# Tuning a minibinder against NapD

The target is the bacterial chaperone NapD.

Target sequence: MNISGVVVHTLPENAAALQEQIAALAGVEVHATQDDGRMVITIEDTPEIGPAETLMQVQNLPGVLSAAMIYNYCDE

Starting binder sequence: SSSSEEEFKRLLRKINKYFARRFTEAVANSDIEEALDIQAEAEEIFLKLLKVMKERGLSPEELERFLRQIKQNFKVFKKIIEENR

Backbone model:
């Protein structure tokens, strides 16, 4: 069971639309945004996929400049 | 899994999501002192939760397993903080 904290960096003009798309992903919550297009999200595993696969989905969204995992808690 | 183990995992998930948010926000703001304080607070709370769950029926084997997991994850936190200084 895994929970990750991630900083996502987007172009500021894309942030609102990307926030909505990112928040729709299973196991994802959007917690904070900044004027420079950064946002803080948490990702937890689901029965189907883990946070690493979900992180890759975020990284691959058009307009996402980077997505860096800052925090990770893993238990068995 | 025991019923106490399932309860511990549910509570740990909620608490851990809260700290994932706070820690990640602190690092995103380049507030390393706050990130260290959050990590110390989280470790204290996880260990207190584990003590409560021991009293509520977490077995010695489950306790040892979760204690090892908590300690290992906080080693990773310290490494992440050092890398973001």

All structures and binding effects described here are computed predictions, and none has been measured.

## Helix 1 and the target's tyrosines

The first variant combines A20→W, V27→G and Q69→H. In the starting binder, A20 and V27 of helix 1 rest on target Y71 and I70 respectively, and Q69 of helix 3 touches target D75. Predicted binding strength seems far lower than for the starting design, which remains the template for further mutations. No reliable pose emerges. Tryptophan may be too bulky, and glycine may loosen the helix, but their effects cannot be separated.

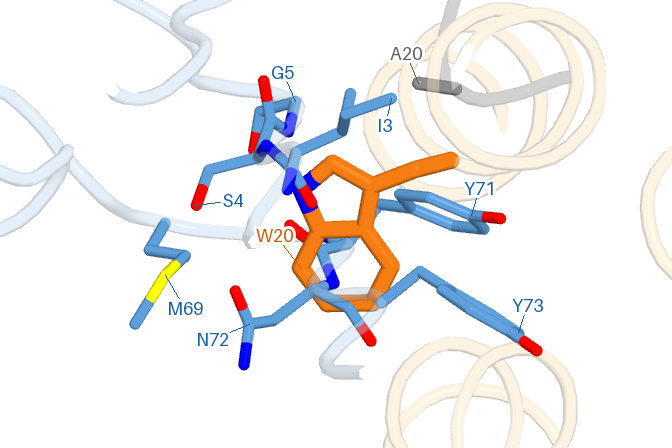
A20→W is laid onto the template's pose near target I3, Y71 and Y73, with the old side chain gray, the new one orange and target residues blue. The close-ups each come from a single predicted structure, whose polar contacts are dashed; the text goes by what most predictions agree on, which may be fewer bonds.

Next come L12→M, N16→E, V27→M and R65→M. Binder L12 and N16 lie against target Y73, N16 also hydrogen-bonds to target Y71, and R65 has no lasting contact. By the model's reckoning, this variant is a much weaker binder than the template. Again the pose is uncertain. A charge beside the aromatic rings is one possible cause.

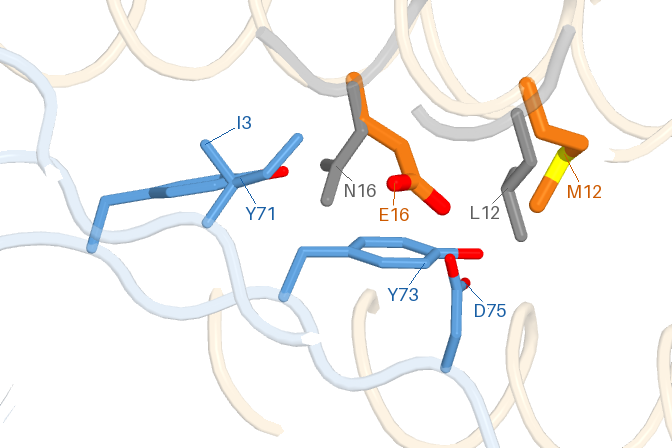
N16→E and L12→M appear with target I3, Y71, Y73 and D75.

N16→V alone replaces the amide that meets target Y71 and Y73. This binder is predicted to far outperform the template, and takes its place. V16 packs against target M1, I3 and Y73, while Y71 gains a hydrogen bond from binder N73 and packing from binder V76 and I80. A compact nonpolar side chain probably suits this greasy patch better than an amide.

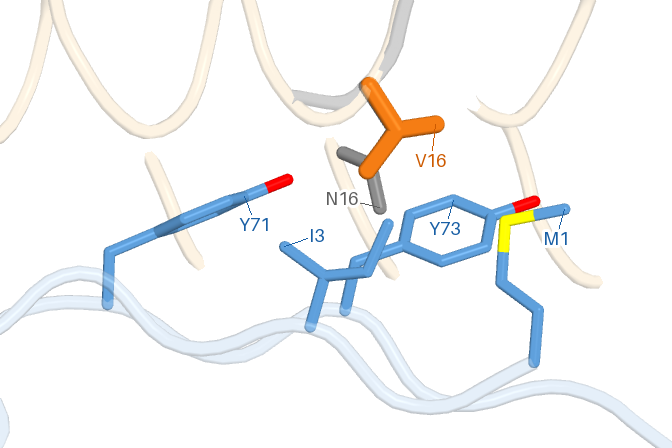
N16→V appears with target M1, I3, Y71 and Y73.

## Across the three helices

The next variant carries V27→A, E43→L, Q72→E and V76→T. Binder V27 touches target I70 and V76 touches target Y71, while E43 and Q72 make no steady contact. Its modelled association is strongly disfavored relative to the template. A27 still reaches I70, but T76 loses Y71, as does the hydrogen bond from binder N73. Binder E62 also comes near target D75, so thinner packing and charge repulsion may both contribute.

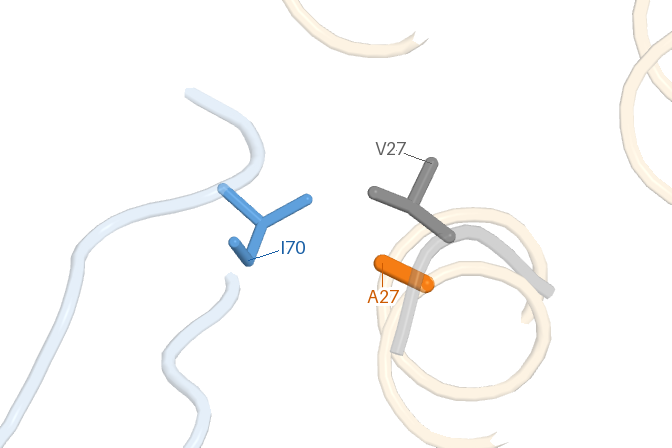
V27→A appears with target I70.

F8→M, A42→E, R56→Q and Q69→S follow. Only Q69 starts with steady contacts, hydrogen-bonding to target Y73 and touching D75. Against the template, this variant wins on predicted affinity and is carried forward. S69 keeps those contacts, and M8 and Q56 stay off the target. E42, on helix 2, now packs against and hydrogen-bonds to target Y71, which binder N73 and V76 release. That new contact is a plausible, though unisolated, source of the gain.

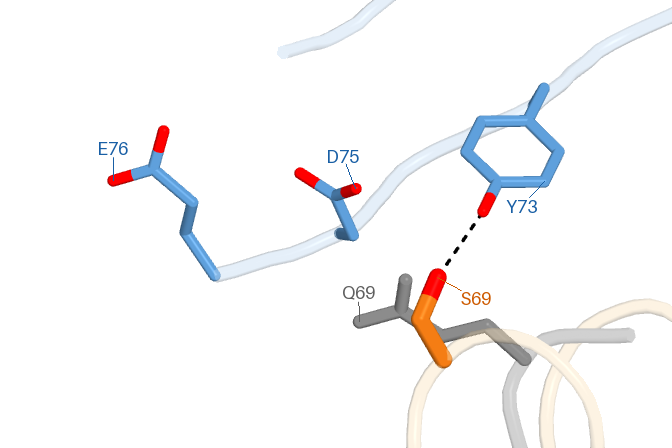
Q69→S appears with target Y73, D75 and E76.

F23→S, A28→L and S69→A are then combined. Binder F23 covers target I70 and Y71, A28 makes a backbone hydrogen bond to target R38, and S69 meets target Y73 and D75. Computed binding strength is higher, making this the new template. L28 keeps the backbone bond and spreads over target V7, Q34, R38 and V40, likely filling space that alanine leaves empty. S23 retains Y71, which binder F19 now also touches, and A69 packs on Y73 and D75. Credit belongs to the set.

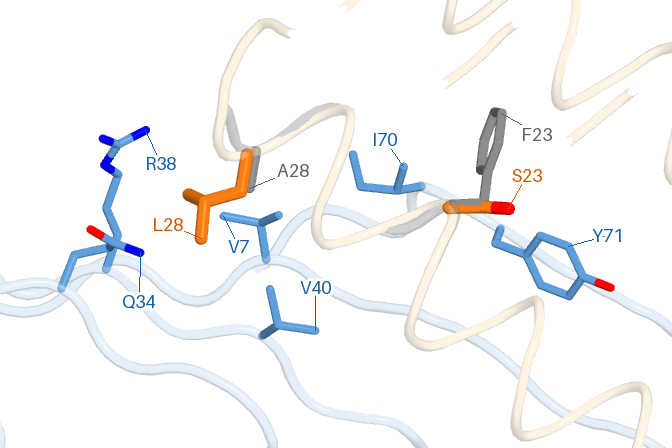
A28→L and F23→S appear with target V7, Q34, R38, V40, I70 and Y71.

## The target's strands and aromatic flank

A20→V, E25→Q and N73→S come together. Binder A20 and N73 touch target Y71, N73 also hydrogen-bonds to it and to the target N72 backbone, and E25 lies on target A32 and V40. The model rates this variant a far weaker binder than the template. V20 additionally meets target I3 and S4, Q25 loses A32, and S73 keeps only the Y71 bond. Binder L12, F19 and L28 lose interactions too, suggesting that added bulk at 20 may shift helix 1.

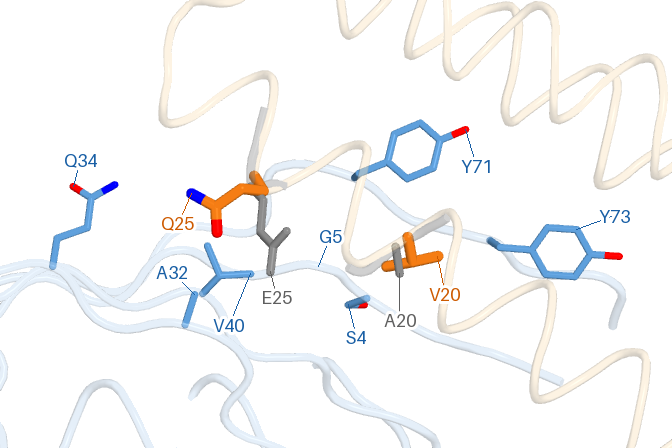
A20→V and E25→Q appear with target S4, G5, A32, V40 and Y71.

The next mutations are L12→M, R13→H and L28→Q. Binder L12 packs on target M1 and Y73, R13 forms salt bridges with target E44 and D45, and L28 covers the patch around target V7 and V40. This binder is expected to underperform the template. M12 and Q28 keep their neighbors, and Q28 adds a hydrogen bond to target Q34. H13 hydrogen-bonds to E44 but forms no salt bridge. The lost charge, or an amide on a largely nonpolar patch, could explain the decline.

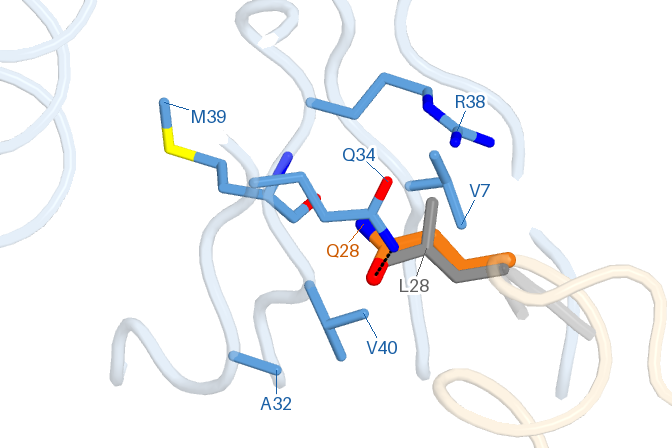
L28→Q appears with target V7, Q34, R38 and V40.

E42→W, on its own, replaces the glutamate that packs on and hydrogen-bonds to target Y71. Predicted association is heavily disfavored relative to the template. W42 contacts target Y73 instead, while binder L12 loses Y73 and F19 loses Y71. The large ring probably disturbs the packing around these tyrosines as well as forfeiting the hydrogen bond.

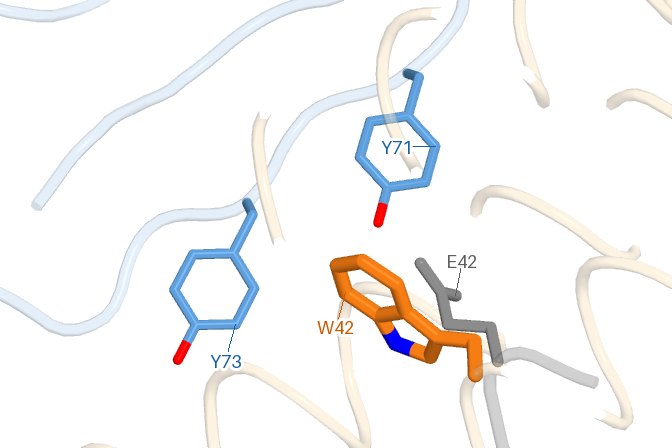
E42→W appears with target Y71 and Y73.

Another variant joins L12→V, V16→L, E25→Y and I70→R. Binder L12 and V16 flank target Y73, E25 lies on target A32 and V40, and the binder's own I70 only grazes target Y73. Against the template, it loses badly on computed affinity. V12 no longer reaches Y73, and R70 has no steady contact. L16 touches target M1, I3 and Y73, and Y25 keeps its neighbors. These modest changes do not fully explain the drop.

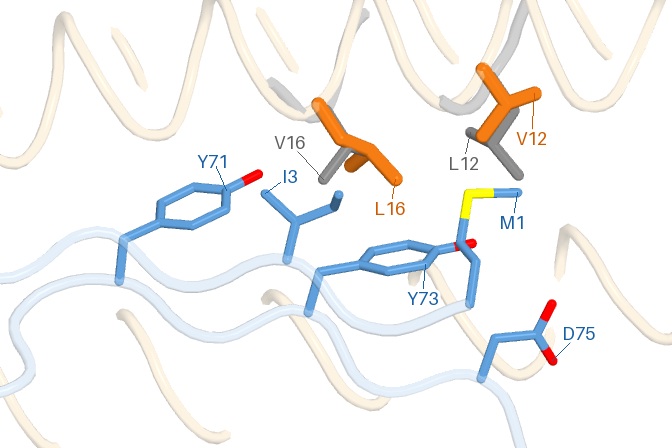
V16→L and L12→V appear with target M1, I3, Y71 and Y73.

A20→W returns, now with L28→Y and R65→N. Binder A20 sits against target Y71, L28 occupies the patch by target V7, and R65 brushes target D75. Predicted binding strength seems far lower than for the template, with no trustworthy pose. Either ring could crowd the interface. Every enlargement of A20 so far has fared poorly, though always alongside other mutations.

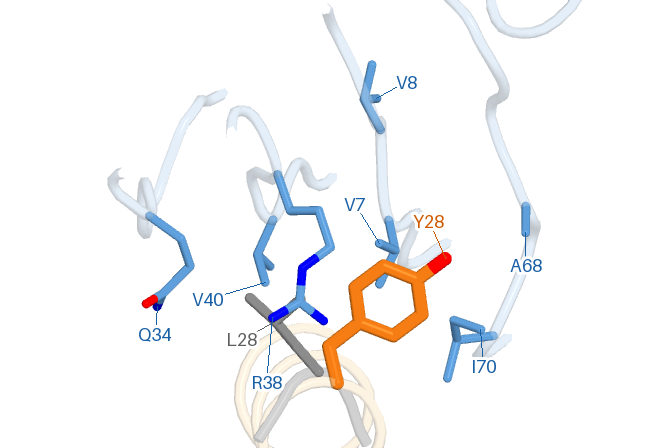
L28→Y is laid onto the template's pose near target V7, Q34, R38 and V40.

L12→Q, F66→H and I80→L alter binder residues L12 and F66, which touch target Y73, and I80, which touches target I70. By the model's reckoning, the result is a much weaker binder than the template. Q12 hydrogen-bonds to Y73 instead of packing on it, H66 stays against that ring, and L80 loses its contact. The tyrosine may prefer nonpolar cover to an extra hydrogen bond.

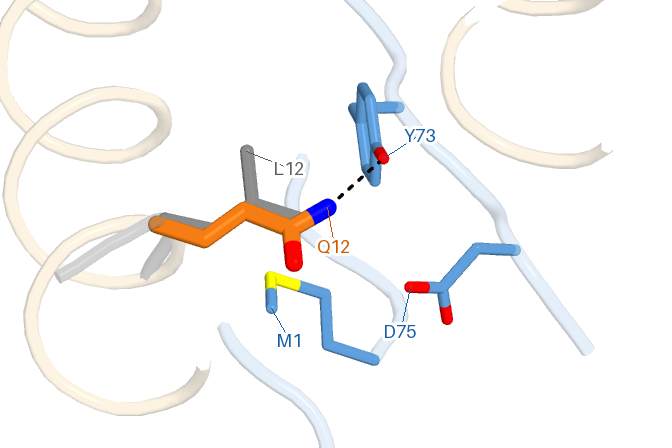
L12→Q appears with target M1, Y73 and D75.

## Charged positions and the surrounding packing

In E25→M, L36→I, K79→E and E82→R, only E25 starts in steady contact, with target A32 and V40. This binder is predicted to underperform the template. M25 keeps those neighbors and the others stay off the target. Binder N73 loses its hydrogen bond to target Y71, but the contacts give no clear reason why.

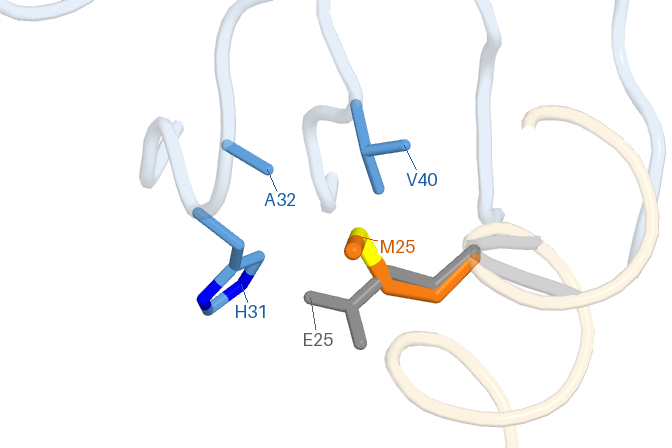
E25→M appears with target H31, A32 and V40.

K17→I alone changes a lysine that packs on target I3 and E44 and forms salt bridges with target E29 and E44. Modelled association is about on par with the template, which is retained. I17 touches only I3, and binder R13 also loses its bridge to target D45. These ion pairs may contribute little, perhaps because water competes for them, or nonpolar packing may compensate.

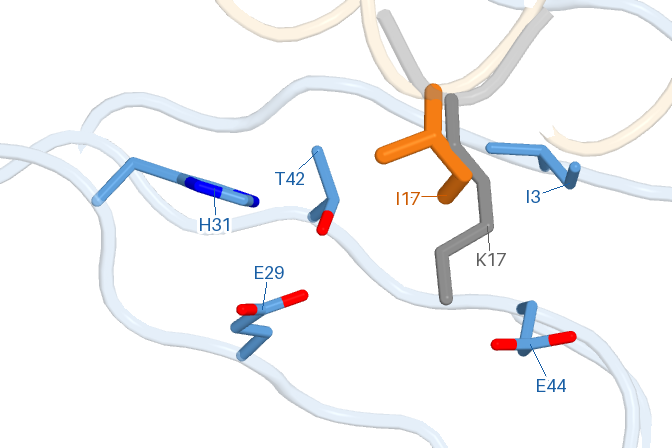
K17→I appears with target I3, E29 and E44.

T24→S, L28→I and A69→V follow. Binder T24 nestles among target G5, V6, V40 and I70, L28 reaches target V7, and A69 touches target Y73 and D75. Against the template, this variant loses heavily on predicted affinity. S24 gives up G5 and V6, I28 trades V7 for target M39, and V69 keeps its neighbors. Threonine's methyl group and leucine's shape may be what fit this strand surface.

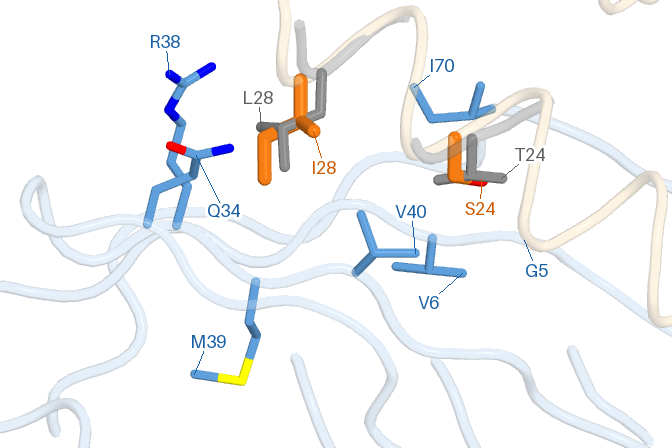
L28→I and T24→S appear with target G5, V6, M39, V40 and I70.

F77→M replaces a helix 3 ring that lies on target I70. Computed binding strength seems level with the template, which stays unchanged. M77 touches target I70 and Y71, while binder S23 loses Y71. A flexible nonpolar chain can apparently stand in for the ring.

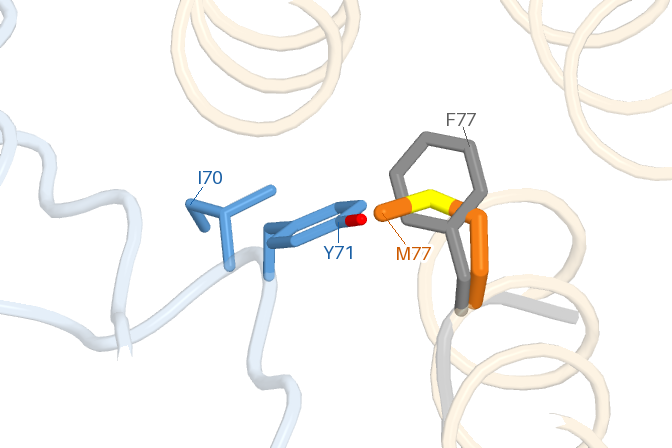
F77→M appears with target I70 and Y71.

## What NapD wants from a binder

The best design carries F8→M, N16→V, F23→S, A28→L, A42→E, R56→Q and Q69→A. It has a confidently modelled interface and is predicted to bind far better than the start.

Final binder sequence: SSSSEEEMKRLLRKIVKYFARRSTEAVLNSDIEEALDIQAEEEEIFLKLLKVMKEQGLSPEELERFLRAIKQNFKVFKKIIEENR

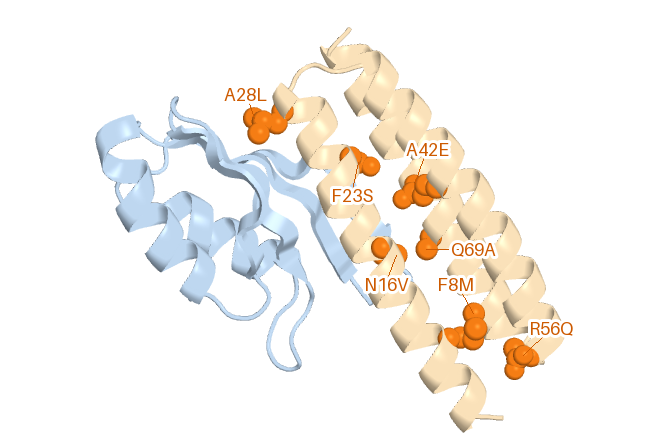
The final complex shows the target in pale blue and the binder in pale orange, with side chains that differ from the start as orange spheres.

The predictions favor close nonpolar packing along binder helix 1. The clearest case is valine at 16, against target I3 and Y73. Evidence from combined mutations also supports leucine at 12, alanine at 20, threonine at 24, valine at 27, and leucine at 28 over target V7 and V40.

Around the target's tyrosines, the favored arrangement has binder E42 and N73 hydrogen-bonding to Y71, with F66 and a small residue at 69 beside Y73. Nonpolar side chains at binder 77 and 80 cover target I70. Binder 77 tolerates methionine and 17 tolerates isoleucine, while arginine remains the safer choice at 13.

The predictions argue against tryptophan at binder 42 and, less directly, against added bulk at 20, polar residues at 12, and polar or aromatic replacements at 28.